Interviewer: The target is a bacterial DUF1842 domain-containing protein, with this sequence: MSTQSNLAGAYLAQGTIGNVGMPGAPIVHFSFVVVPSQHKVSGAVQITQATENGNYSGQVTGTLYATGLGNVTQIVAVKGTIHSEGVMPIEIPFEAHLAIDGSWNGTGGFSYANTHVESVPVTSK

The starting minibinder is: DDWKEGFIETFNEFIRIGRKHGSLRLIKAAYTFKEMIEEMPEGSKRFVVDKYKKQLEKVRAAENQ

Structure prediction before any mutation:
């Protein structure tokens, strides 16, 4: 379990959302500061995709819900804006949702531009 | 759209099982589920309902033991 110990209960969660190893799949790389007592999540996302102009980065904020249920102990929903890393600096909306255990492993989905990805792994780094 | 009936059925079943077995944990989980549905973007609601339906299957399996 990844933690950042200098705040009361706050920690850093890092990982990926996506089918890592599948050629051409968009992968979201996240680095979130999580404050469970306030149900808050915020941080950076970077999308990589081995296609023309397939890379984006940006900031998101959102909410963490403790489910109180077995293996899916947390649900997270974040949204924000990302921008292309290519020639044209276009800002676009980004949304993601995660169903994860306490180690931030599970499944999720995300949307940006005309892309929607669902039911892919969430894997902690 | 179709998530609404799934939400109602799943919520009520968590409450029923929680009350039957005296599980405050299941009842609180049901109300957290309701809070999520009320607060989350429309595009995420089906995802949440589907996850709670799968958890309900596990809860029902444990109830039958």

Designer: All structures and binding outcomes here are computed, not measured.

Interviewer: What happens with R25T and V48L in the binder?

Designer: That design comes out far behind in the prediction. R25, on helix 2, hydrogen-bonds to the backbone of target G68, while V48, on helix 3, grazes target I75. Threonine may be too short to make that bond, but the variant has no reliable placement on the target, so its contacts are unknown.

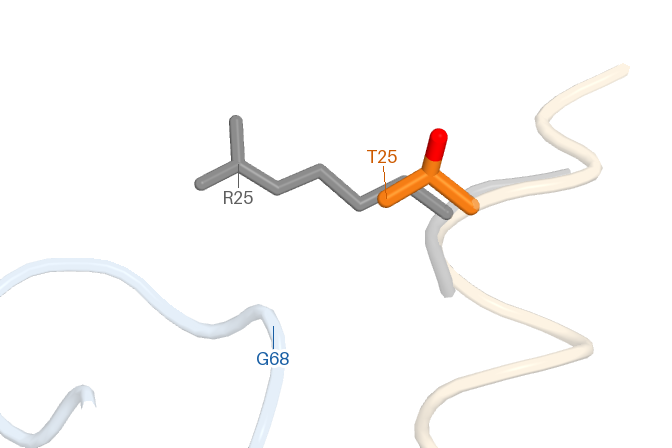
R25T is overlaid on the earlier pose near target G68, with the old side chain gray, the new one orange and the target blue. In every panel, a dashed line is a polar contact in that particular model; the text follows the consensus of the predictions, so the two can differ.

Interviewer: What about D2S and E5K, near the binder's N-terminus?

Designer: Predicted binding is greatly reduced. Neither original residue touches the target steadily, and the variant's position is uncertain. The pair makes the binder's net charge more positive, but the contacts don't explain the loss.

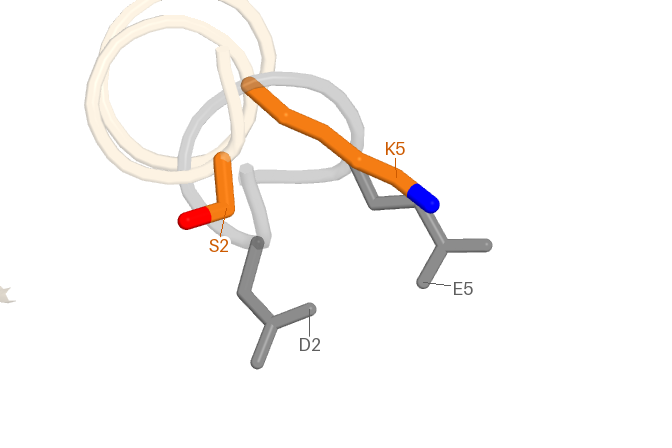
D2S and E5K are overlaid on the earlier pose, with no target residue close enough to draw.

Interviewer: How do E39I and K51N fare?

Designer: They come out behind. In the starting binder, E39 hydrogen-bonds to target Y65, and K51 rests against target A99 while bonding to T107. The new contacts are unclear, though isoleucine's side chain cannot hydrogen-bond and asparagine has less reach than lysine.

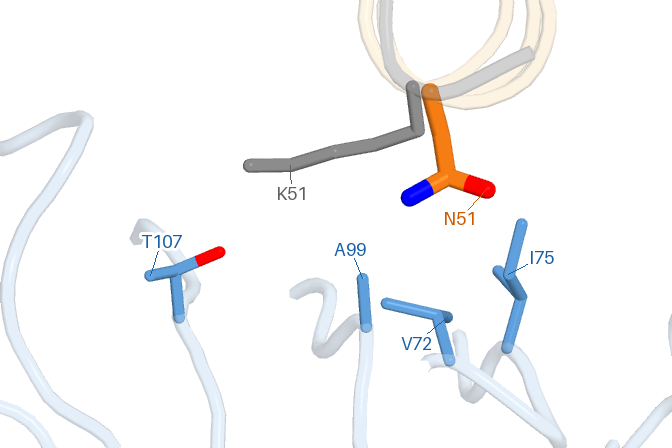
K51N is shown with target V72, I75, A99 and T107.

Interviewer: And R25T paired with E35D?

Designer: By the model, this design is much less likely to bind. Both helix 2 side chains get shorter, which could cost R25's bond to target G68 and E35's packing against target Y65. Without a dependable bound structure, that remains an inference.

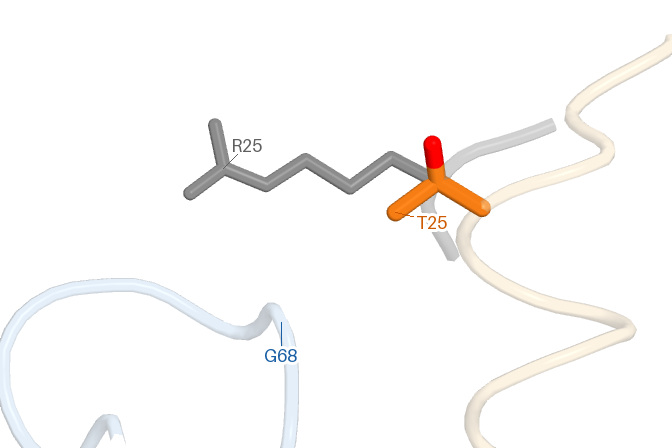
R25T is shown beside target G68.

Interviewer: What do R25V and K51A do?

Designer: They sharply reduce predicted binding, and no clear binding arrangement emerges. Two long, positively charged side chains become small nonpolar ones, unable to reproduce the hydrogen bonds to target G68 and T107. Either substitution could be responsible.

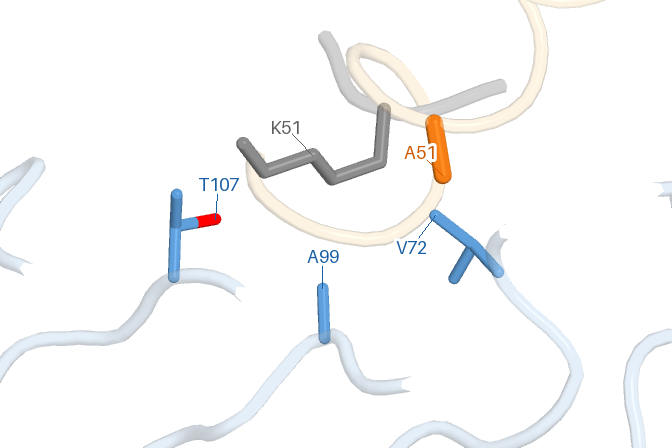
K51A is shown with target V72, A99 and T107.

Interviewer: Suppose the substitutions are E35N and K58R.

Designer: The design falls far behind in the prediction and cannot be placed with confidence. Binder E35 lies against target Y65, whereas K58 only brushes target N71. Since arginine keeps lysine's charge, the shorter, neutral asparagine is a plausible cause, but its effect isn't isolated.

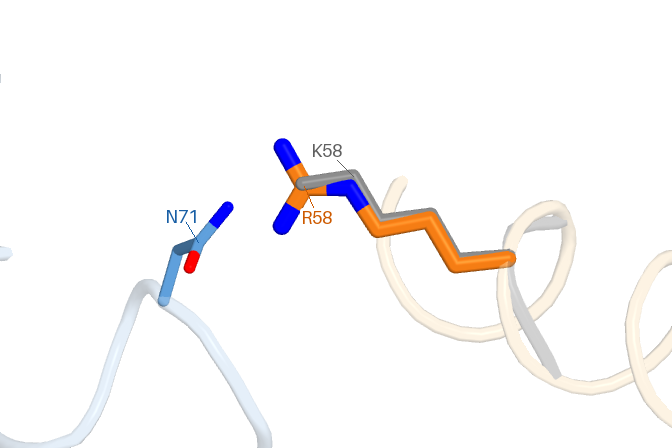
K58R is overlaid on the earlier pose beside target N71.

Interviewer: How about K51L and K58Y, both on helix 3?

Designer: Predicted binding drops steeply. The binder trades two lysines, one against target A99 and T107 and one at the edge of target N71, for more hydrophobic residues. The resulting complex is too uncertain to show whether either finds a surface to cover.

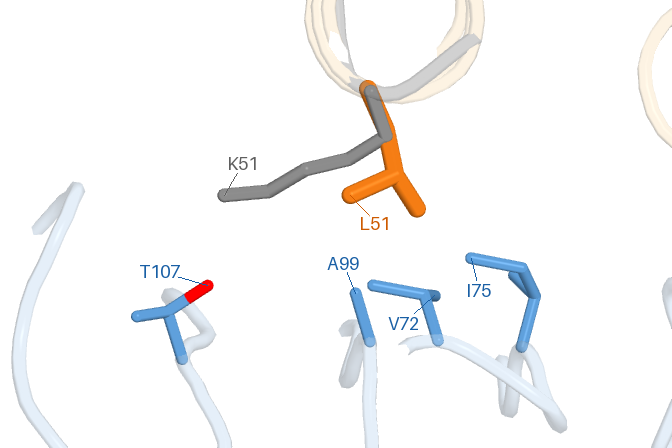
K51L is overlaid on the earlier pose among target V72, I75, A99 and T107.

Interviewer: What comes of F47Y with Y52T?

Designer: It comes out far behind in the prediction, with no trustworthy pose. Binder F47 sits across target H97, L98, A99 and G108, and Y52 meets target L69. An added hydroxyl at 47 may be costly to bury, while threonine at 52 offers the leucine much less surface than a ring does.

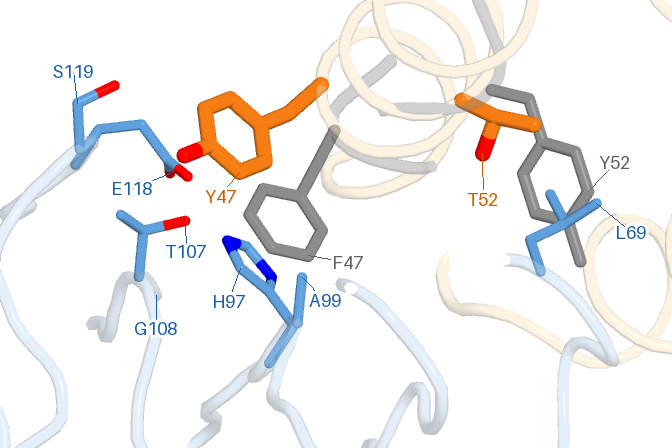
F47Y and Y52T are overlaid on the earlier pose near target residues including L69, H97, A99 and G108.

Interviewer: And E39D with F47N?

Designer: The model makes binding much less likely and leaves the new contacts unresolved. Aspartate keeps E39's charge but is one carbon shorter, so it may miss target Y65. Asparagine puts a small polar group where F47's ring covers the target strand from H97 to A99.

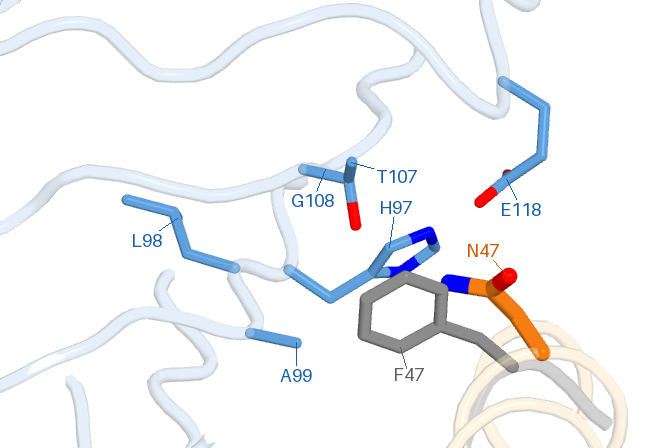
F47N is overlaid on the earlier pose near target residues including H97, L98, A99 and G108.

Interviewer: What is the result for R25A and M36I?

Designer: Predicted binding is much reduced. Alanine cannot make R25's side-chain bond to target G68. Flexible M36 fits against target Y65, T67 and I75, and branched isoleucine may suit that space less well, although there is no reliable pose to check.

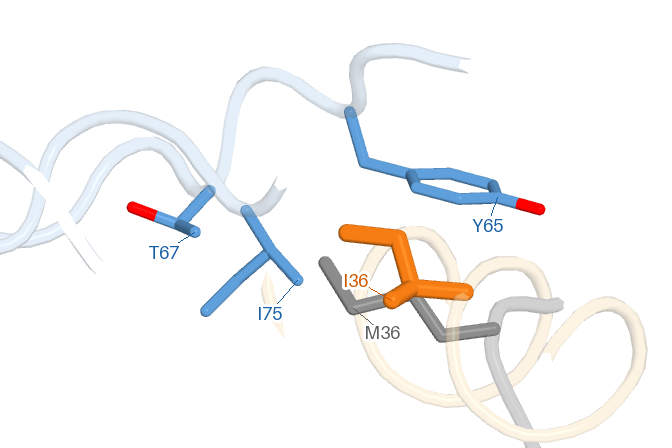
M36I is overlaid on the earlier pose with target Y65, T67 and I75.

Interviewer: Where do P41A and Y52R leave things?

Designer: Far behind in the prediction, so the starting design remains the current lead. P41, in a binder loop, lightly touches target E95, and alanine could loosen that loop. Arginine puts a charge where Y52 meets the target's nonpolar L69. Both explanations are tentative because the variant's placement is uncertain.

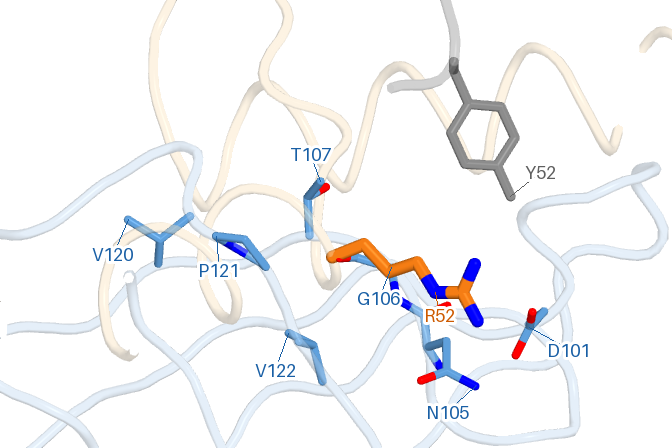
Y52R is overlaid on the earlier pose, with target residues including D101, N105, T107 and V120.

Interviewer: What happens with E35R and M40F?

Designer: Predicted binding is greatly improved, and this design becomes the current lead. M40, in the loop after helix 2, only skims target Y65, I75 and A77. Phenylalanine packs against all three, plus target T63 and V76. R35 lies against target Y65 as the glutamate does, despite the opposite charge. Elsewhere, binder T32 and E39 gain packing with target Y65, and P41 with target K79.

My inference is that the broad, rigid ring fills an underused, largely hydrophobic patch on the target's strands. The substitutions arrive together, though, so neither gets sole credit.

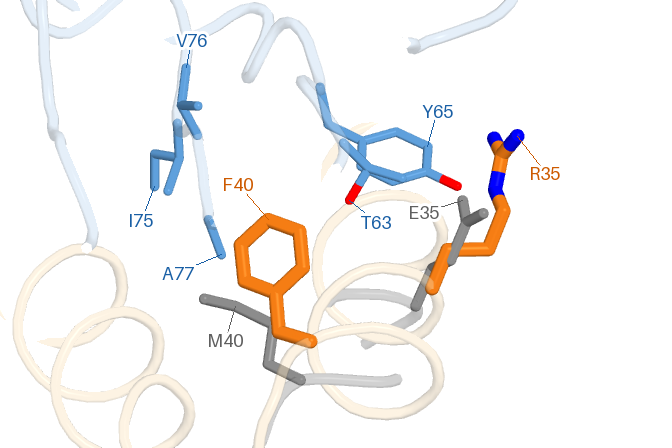
M40F and E35R are shown with target T63, Y65, I75, V76 and A77.

Interviewer: On that lead, what do E39T and F47M do?

Designer: They put the design far behind in the prediction, with no well-defined interface. In the lead, E39 both bonds to and leans on target Y65, which threonine may not reach. Methionine keeps position 47 hydrophobic but lacks the flat face that phenylalanine presents to target H97 through A99.

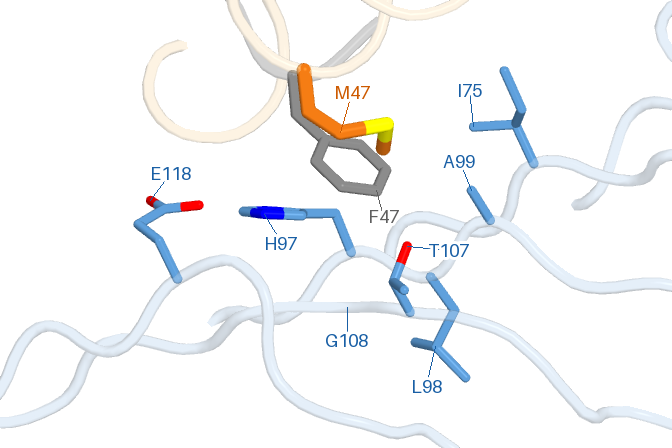
F47M is shown with target residues including I75, H97, L98 and A99.

Interviewer: And R25Q with R35L?

Designer: That design is much less likely to bind, by the model, and its pose is uncertain. R25 makes only glancing contact with target G68 and L69 in this lead, so a lost hydrogen bond there is a weak explanation. Leucine at 35, like aspartate and asparagine, may lack the reach that glutamate and arginine have toward target Y65.

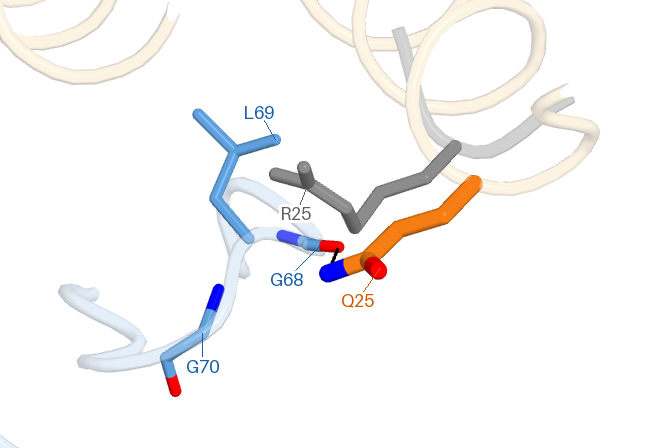
R25Q is shown beside target G68, L69 and G70.

Interviewer: How does A29K with F47L compare?

Designer: Predicted binding falls well below the lead's. The binder's small A29 sits against target L69, where a long, charged lysine could crowd the interface. Leucine at 47 may cover less of the target around H97 than the ring does. Neither new side chain can be located reliably.

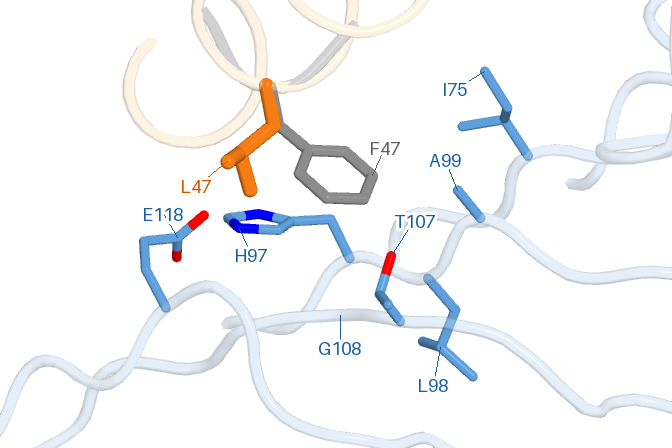
F47L is overlaid on the earlier pose near target residues including H97, L98, A99 and G108.

Interviewer: What about L26K and F47D?

Designer: The pair comes out far behind in the prediction, without a settled binding position. Binder L26 has only marginal contact with target L69. F47D looks the more disruptive, since it puts a charge that is costly to bury where a nonpolar ring meets the target, but the effects can't be separated.

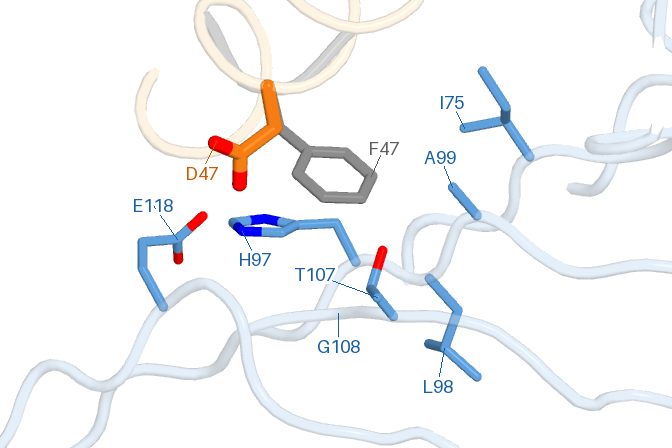
F47D is overlaid on the earlier pose near target residues including H97, A99, G108 and E118.

Interviewer: What do K34R and K51W do?

Designer: Predicted binding is improved, and both are carried into the current lead. Binder position 34 has no stable target contact with either side chain. At 51, lysine's contact with target A99 and bond to T107 give way to tryptophan packing against target T67, L69 and I75. Binder R35 also gains a hydrogen bond to target Y65, while Y52 loses its packing with target I75.

The large ring plausibly bridges the target's loop and neighboring strand in a way that asparagine, alanine and leucine cannot. A contribution from K34R remains possible.

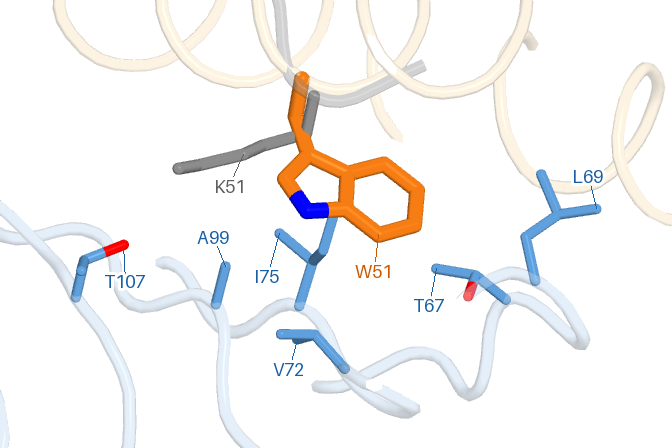
K51W is shown with target T67, L69, V72, I75, A99 and T107.

Interviewer: Which design is best overall?

Designer: The one carrying K34R, E35R, M40F and K51W, which has a confidently modelled interface and comes out far ahead of the start in the prediction. Its sequence is: DDWKEGFIETFNEFIRIGRKHGSLRLIKAAYTFRRMIEEFPEGSKRFVVDWYKKQLEKVRAAENQ

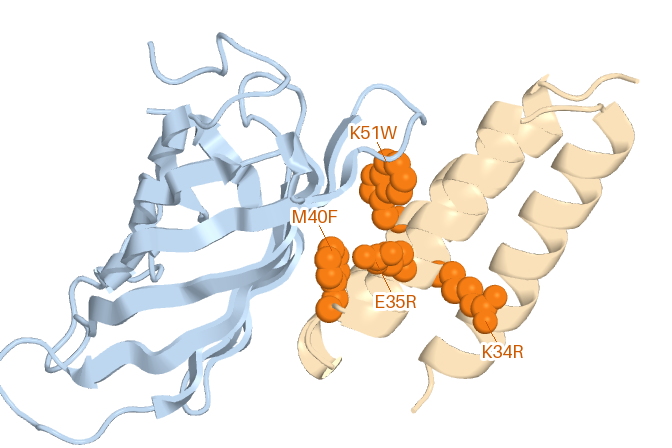
The final complex has the target in pale blue and the binder in pale orange, with K34R, E35R, M40F and K51W as orange spheres.

Interviewer: What does this target want from a binder?

Designer: The predictions favor aromatic side chains spread over its strands and the adjoining loop. Binder F40 covers target Y65 and I75 through A77, F47 covers target H97 through A99 and G108, and W51 spans target T67, L69 and I75.

They also favor surrounding two target residues. Y65 takes packing from binder T32 and M36, and hydrogen bonds from the long, polar R35 and E39. L69 is flanked by binder F14, Y52, Q55 and the small A29. Further hydrogen bonds join binder R25 to the target's G68 backbone, S44 to target H97, and the G43 backbone to target E95.

The predictions disfavor designs that shorten binder positions 25, 35 or 39, replace F47 even with another hydrophobic or aromatic residue, or add charge beside target L69. Because every substitution comes in a pair, these preferences are inferences, and none is established for a single residue alone.